Mutations in a minibinder against an MCM3-like winged helix domain

The target was an MCM3-like winged helix domain-containing protein from Euteleostomi.

Target sequence: MDAPVPPSQDGQTDGQTEVSADRLKEFKSSLLEVFRSAHAQSVGMNSLMESVNKDRDAPFTLTEVRAALARMQDDNQIMVADDIIFLI

Starting binder, 77 residues: NLLEALERAARRRFRERLMSFLPLLIRLRKEGKISDKSIEMFYRQLKKRVRQESFEIFVEEGVSPEEAERILDRIMQ

Predicted structure:
């Protein structure tokens, strides 16, 4: 008989962690695919939310999306203005 | 002259990138979807992006990082 498994660590961070590095990479890939598939230089926030969350098991929250966009803008990859996202 | 060619390419890269966005920006402004302040910030962000791309190209072509910064500060004010 194997030794009992110790209790799992409850490291749930629902809504307390802004965006993990892996989550950010996942969002970035999804966003770039939105631009690529639409052959577009811009997308509105509502359309972005619908597109990146389509058929996704763990949808991105608006808070996560805003944080991810802010980081991508700081990295000079996009520009967000008036809820329009530009791929620069 | 290599430096002159790199400088011309950097200026052209910014101009062409801005021109590619211009029809979209004009339409969004006419539709009231983007403010003049946001257009100004877009211009500054786009310049920063093209400057970053140009820096990488200058360094790849053998320009020292310090000289690349000086040239880009001069031409992309």
């Amino acid at each position: 008989m194997d030794a009992p498994v110790p209790p799992s660590q409850d490291g749930q961070t629902d809504g307390q962690t802004e965006v993990s590095a892996d989550r950010l990479k996942e969002f970035k890939s999804s966003l770039l695919e939105v631009f690529r598939s639409a052959h577009a230089q811009s997308v509105g926030m509502n359309s972005l939310m619908e597109s990146v969350n389509k058929d996704r098991d763990a949808p991105f929250t608006l808070t996560e999306v805003r944080a991810a966009l802010a980081r991508m803008q700081d990295d000079n990859q996009i520009m967000v203005a008036d809820d329009i996202i530009f791929l620069i | 002259n290599l430096l002159e060619a790199l400088e011309r390419a950097a200026r052209r890269r910014f101009r062409e990138r801005l021109m590619s966005f211009l029809p979209l920006l004009i339409r969004l402004r006419k539709e009231g979807k983007i403010s003049d302040k946001s257009i100004e910030m877009f211009y500054r962000q786009l310049k920063k992006r093209v400057r970053q791309e140009s820096f990488e190209i200058f360094v790849e072509e053998g320009v020292s990082p310090e000289e690349a910064e000086r040239i880009l500060d001069r031409i992309m004010q």

Every structure and every effect on binding described here was computed, and none was measured in an experiment.

1. Gln52→Asp came out behind the starting design, the initial baseline, in the prediction. Gln52, on the binder's second helix, had made a hydrogen bond to Asn76 in a target loop, whereas aspartate only grazed that residue. Aspartate is shorter, cannot donate a hydrogen bond and brings a negative charge toward the target's Asp75, any of which could have contributed.

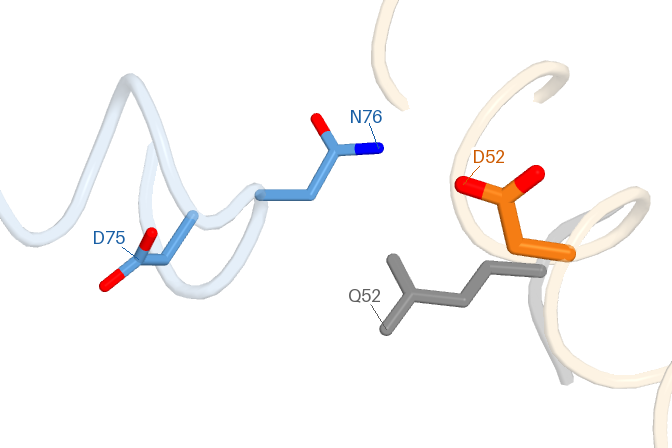
Gln52→Asp beside target Asp75 and Asn76, with the old side chain in gray, the new one in orange and target residues in blue. Throughout, dashed lines are the polar contacts of just the one model drawn; only those that persist from model to model count as bonds in the text.

2. Leu3→Arg was favored by the calculation and became the baseline. Position 3 lies near the start of the binder's first helix, and neither side chain kept up any contact with the target, so the contacts do not explain the gain. Arginine may suit an exposed site better, or add distant attraction to an acidic target.

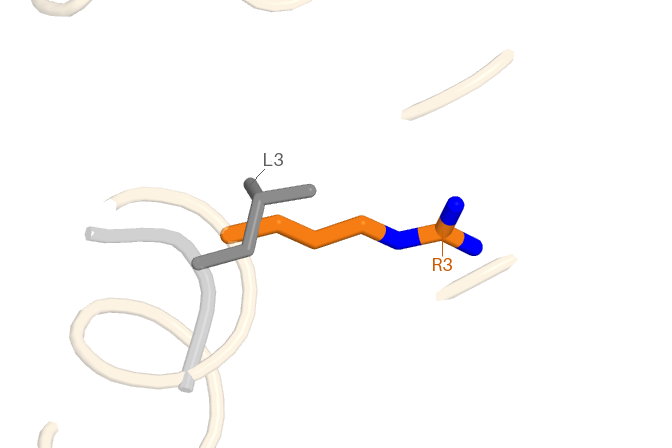
Leu3→Arg, with no target residue near enough to draw.

3. Gln52→Asp, now in the Arg3 background, came out far behind in the prediction. This time the aspartate did form a hydrogen bond to target Asn76, as the glutamine had. Keeping that bond was therefore not enough, and the charge or shorter reach of the side chain may have mattered more.

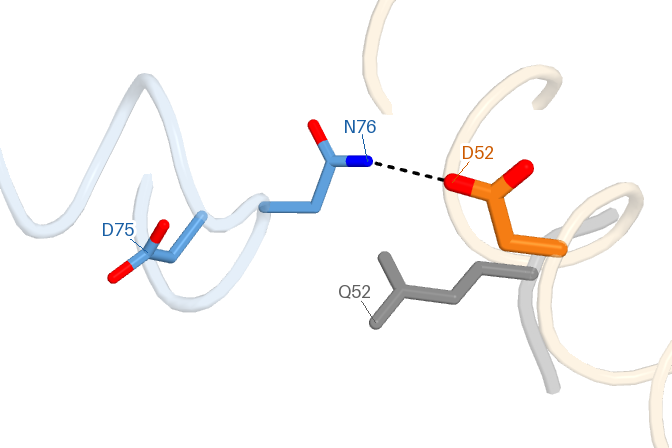
Gln52→Asp near the target's Asp75 and Asn76.

4. Lys33→Ala left the prediction about level, and the baseline stayed as it was. Lysine and alanine alike, in the loop between the binder's first two helices, only brushed target Asp82 and Ile84. A lysine near an aspartate might suggest a useful salt bridge, but this one seemed to contribute little.

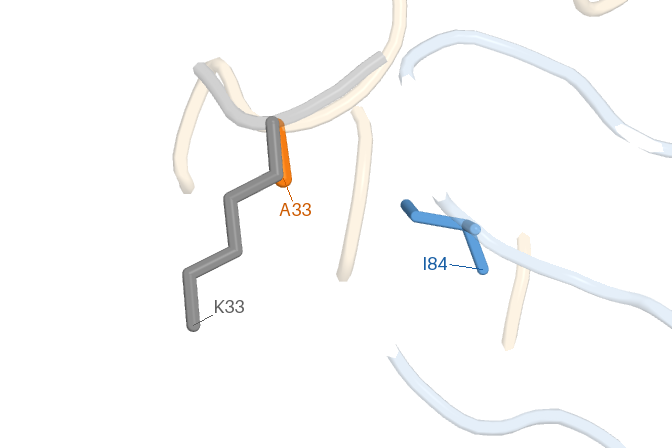
Lys33→Ala alongside target Ile84.

5. Gln52→Glu was disfavored by the calculation. Glutamate has the length of glutamine, and it both hydrogen-bonded to target Asn76 and lay against it. However, the binder's Arg49 lost its hydrogen bond to the Asn76 backbone. Reach alone thus did not suffice, and the neutral amide appeared to fit this spot better than a carboxylate.

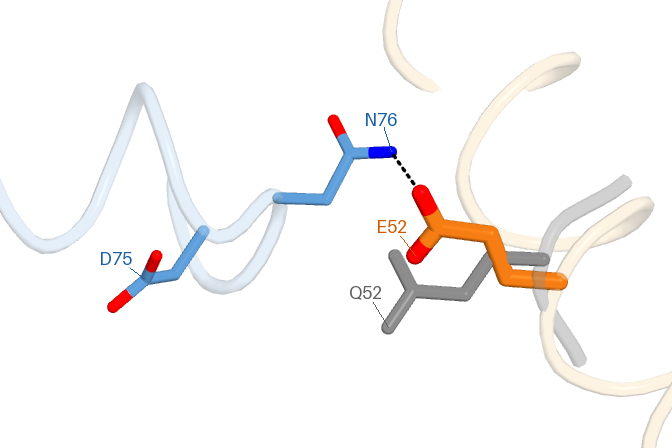
Gln52→Glu next to Asp75 and Asn76 of the target.

6. Phe21→Leu fell far behind the baseline in the prediction. From the binder's first helix, the phenylalanine ring had rested against target Gln41, Phe86 and Ile88. With leucine, the binder could no longer be placed reliably on the target. Leucine is also hydrophobic, so the likely shortfall was the size and flat face of the ring.

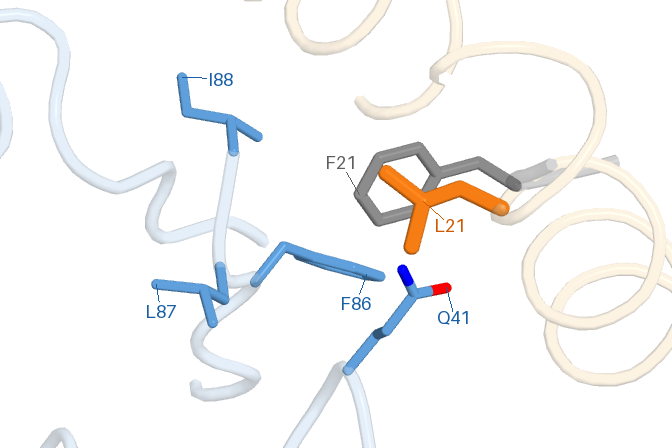
Phe21→Leu with target Gln41, Phe86, Leu87 and Ile88.

7. Arg17→Asp was strongly disfavored by the calculation. Arg17, also on the first helix, had made only glancing contact with target Ile88, yet the mutant gave no dependable model of the complex. So faint a contact does not explain the loss. Charge reversal might, since the target is acidic overall and its modelled chain ends at Ile88 in a carboxylate.

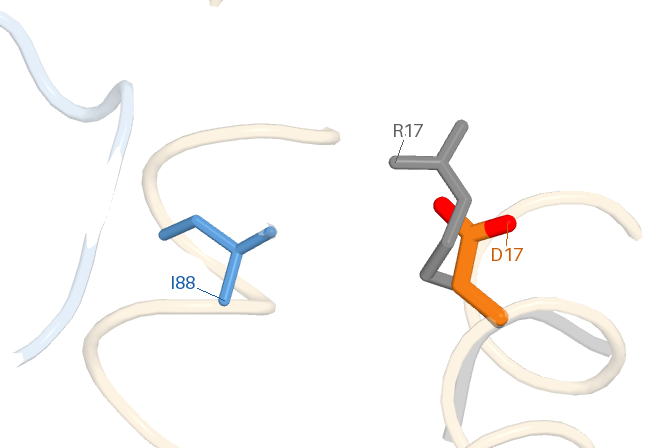
Arg17→Asp, superimposed on the earlier design's pose, near target Ile88.

8. Phe21→Tyr came out roughly even in the prediction and was not carried forward. Tyrosine still leaned on target Gln41 and Ile88, no longer made the Phe86 contact, and added a hydrogen bond to the backbone of Leu87. Set beside the leucine mutant, this suggested that the aromatic ring was what mattered, with the hydroxyl accommodated at no net gain.

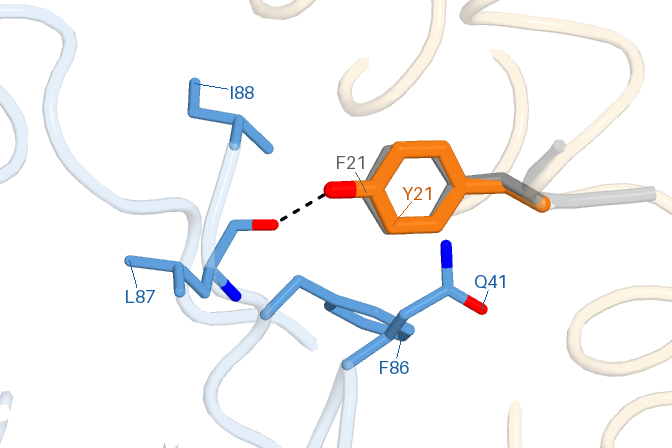
Phe21→Tyr among the target's Gln41, Phe86, Leu87 and Ile88.

9. Phe21→Gly came out far behind in the prediction. Glycine left no side chain to cover target Gln41, Phe86 and Ile88, and the binder's position became uncertain. Glycine also tends to destabilize helices, but because leucine had fared badly too, the missing ring was the simplest shared explanation.

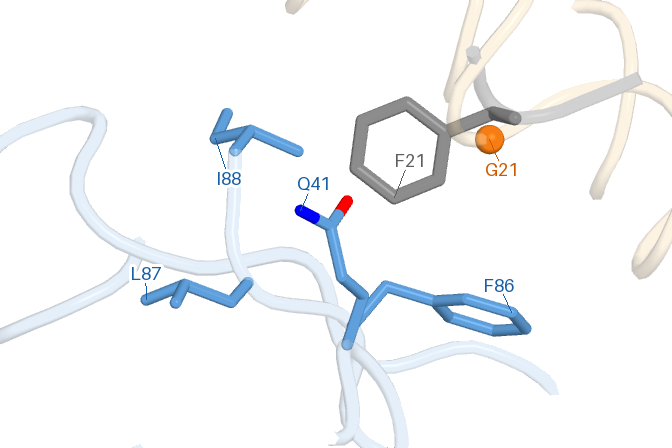
Phe21→Gly facing target Gln41, Phe86, Leu87 and Ile88.

10. Leu25→Ala was heavily disfavored by the calculation. Leu25, one helical turn beyond the binder's Phe21, had pressed against Phe86 on a target strand, and the alanine mutant yielded no trustworthy binding arrangement. A methyl group was probably too small to fill the space beside that ring.

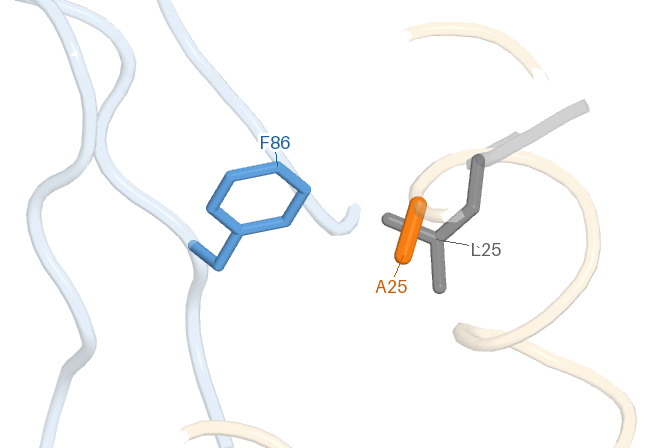
Leu25→Ala opposite target Phe86.

11. Leu25→Ile came out behind in the prediction. Isoleucine kept the contact with target Phe86, so no missing partner accounted for the drop. It has the same volume as leucine but branches closer to the backbone, which may fit less well in the helix or against the ring. Both bulk and shape seemed to count here.

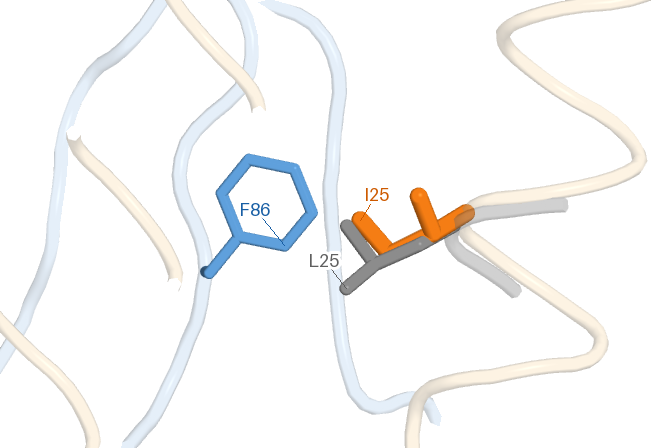
Leu25→Ile beside the target's Phe86.

12. The calculation disfavored Gln52→Leu. The hydrogen bond to target Asn76 disappeared, and leucine hardly reached that residue. Since this side chain is uncharged, charge could not be the whole story at position 52. The aspartate, glutamate and leucine mutants together pointed to a preference for a long, neutral, polar side chain.

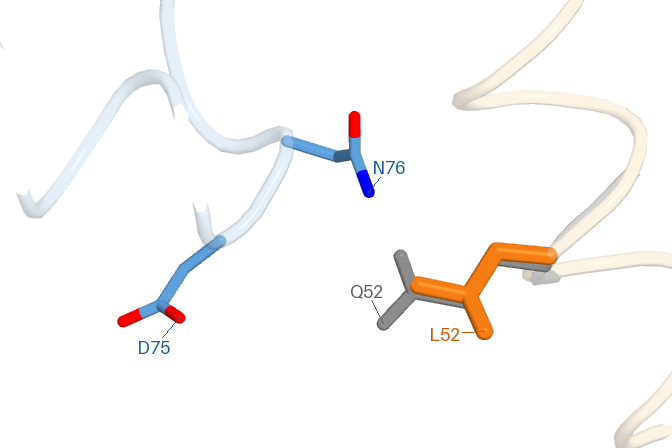
Gln52→Leu close to target Asp75 and Asn76.

13. Ile34→Leu came out ahead in the prediction and joined Arg3 in the baseline. In the binder's loop, isoleucine had rested against target Phe86. Leucine kept that contact and also reached Asp82, while the neighboring binder residue Ser35 added a side-chain hydrogen bond to Asp82 alongside its backbone one. Moving the branch outward plausibly let the loop settle more snugly against the target.

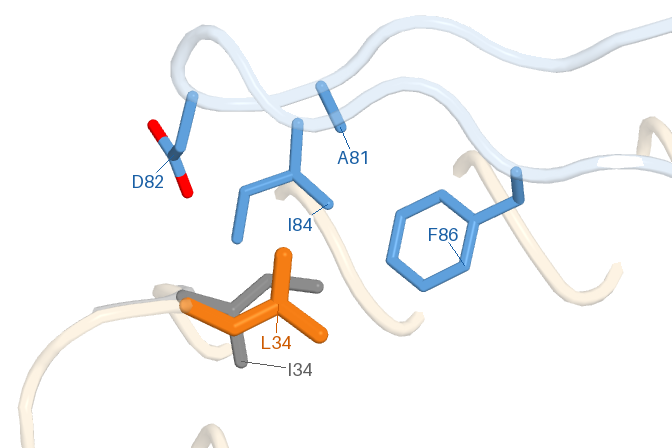
Ile34→Leu with target Ala81, Asp82, Ile84 and Phe86.

14. Glu31→Asp made no appreciable difference to the prediction and was not kept. At the end of the binder's first helix, neither acid made lasting contact with the target. Shortening such a side chain while preserving its charge would be expected to matter little.

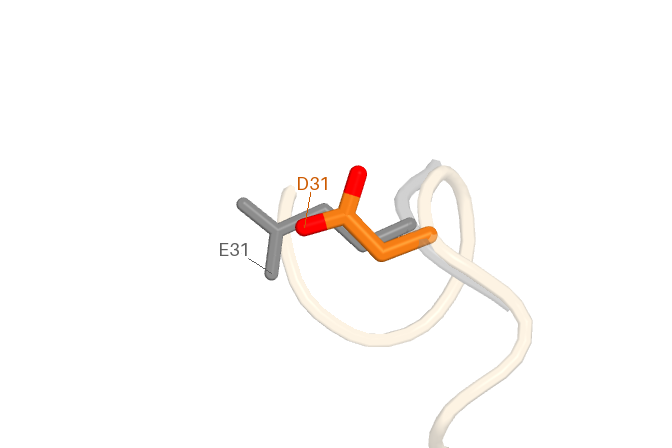
Glu31→Asp, too far from the target for any of its residues to be drawn.

15. Arg49→Val was strongly disfavored by the calculation. From the second helix, arginine had lain against target Asn76 and Ile88 and hydrogen-bonded to the Asn76 backbone. Valine still touched both residues but could not make the bond. The binder also lost the hydrogen bonds from Gln52 to Asn76 and from the Ser20 backbone to target Gln41, although its Phe21 regained contact with Phe86. Arginine's charged tip may have helped hold the wider interface in register.

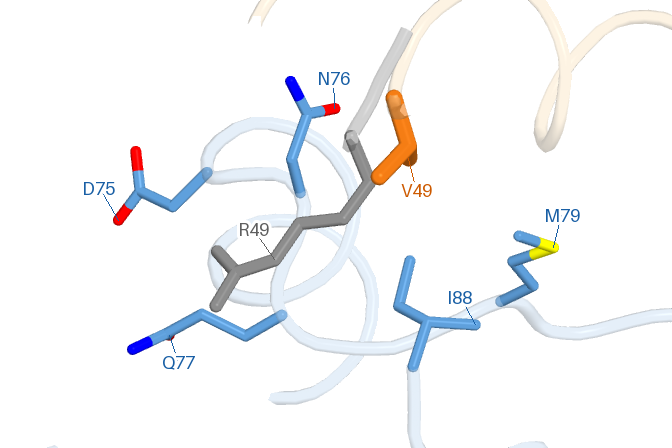
Arg49→Val near target Asp75, Asn76, Gln77, Met79 and Ile88.

16. Gln52→Asp, with both Arg3 and Leu34 present, came out far behind in the prediction. The hydrogen bond to target Asn76 gave way to a marginal contact, and the binder's Ser20 backbone lost its bond to target Gln41. The penalty had appeared in each background, making it hard to dismiss as a quirk of one model.

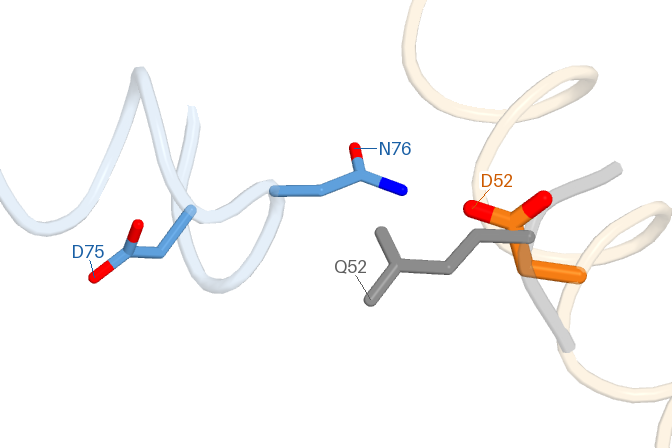
Gln52→Asp shown with the target's Asp75 and Asn76.

17. Phe42→Leu was disfavored by the calculation. On the binder's second helix, phenylalanine had spanned target Met79, Phe86 and Ile88, while leucine reached Met79 and Phe86 but not Ile88. The binder's Phe21 picked up contact with Phe86, and its Ser20 backbone lost the hydrogen bond to target Gln41. The smaller side chain apparently could not cover the whole hydrophobic patch.

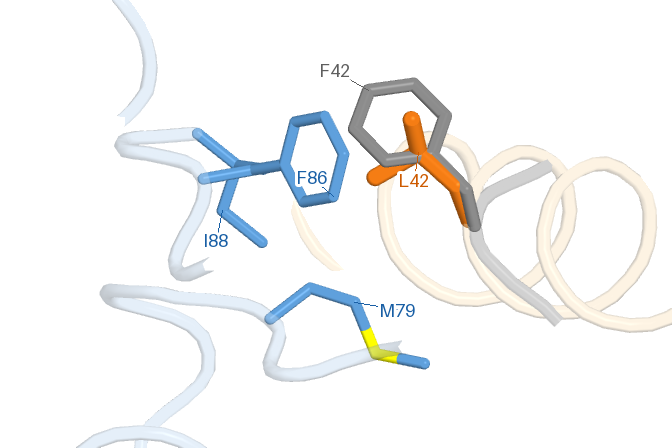
Phe42→Leu against target Met79, Phe86 and Ile88.

18. Arg49→Phe finished far behind the baseline in the prediction. Like valine, phenylalanine touched target Asn76 and Ile88 without bonding to the Asn76 backbone. The binder's Leu34 gained contact with target Ile84, but its Met41 parted from Met79, its Phe42 parted from Ile88, and its Ser20 backbone lost the bond to Gln41. With a small and a large hydrophobe both disfavored, arginine's hydrogen bonding and charge seemed more important than bulk.

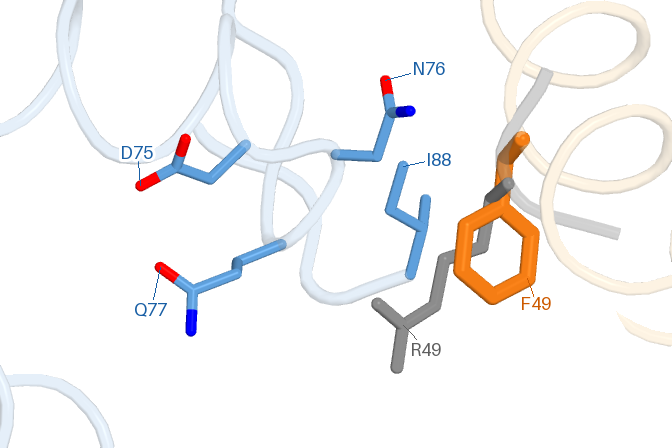
Arg49→Phe beside target Asp75, Asn76, Gln77 and Ile88.

The best design overall was the baseline carrying Leu3→Arg/Ile34→Leu. It came out ahead of the starting design in the prediction, and its interface was modelled with confidence.

Final binder: NLREALERAARRRFRERLMSFLPLLIRLRKEGKLSDKSIEMFYRQLKKRVRQESFEIFVEEGVSPEEAERILDRIMQ

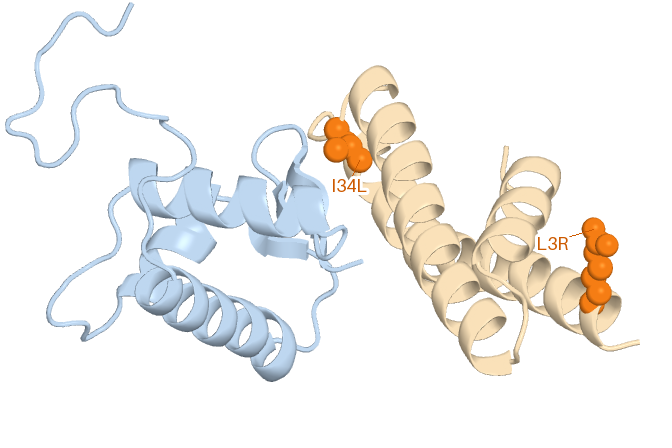
The whole final complex, with the target in pale blue, the binder in pale orange and the side chains that differ from the start as orange spheres.

Against this target, the predictions favor a closely fitted hydrophobic face over the target's Met79, Ile84, Phe86 and Ile88. On the binder, that means an aromatic ring at position 21 (phenylalanine or tyrosine), phenylalanine at 42, and leucine in preference to isoleucine at 25 and 34. The binder's Leu24, Leu28, Met41 and Leu46 completed this face, though they were not tested.

Around that patch, the predictions favor polar side chains, particularly Arg49 bonding to the backbone of target Asn76 and the neutral Gln52 bonding to the same residue. Other binder hydrogen bonds, seen in the model but not probed directly, ran from Gln45 to Asn76 and the Gln73 backbone, from Ser35 and Ser38 to Asp82, and from Ser20 to Gln41. Arginine was also preferred at binder positions 3 and 17, for reasons the contacts did not reveal, while positions 31 and 33 tolerated the mutations tried. The calculations argue against shrinking the side chains at 21, 25 or 42, placing an acid at 17 or 52, and trading the polar groups at 49 or 52 for hydrophobic ones.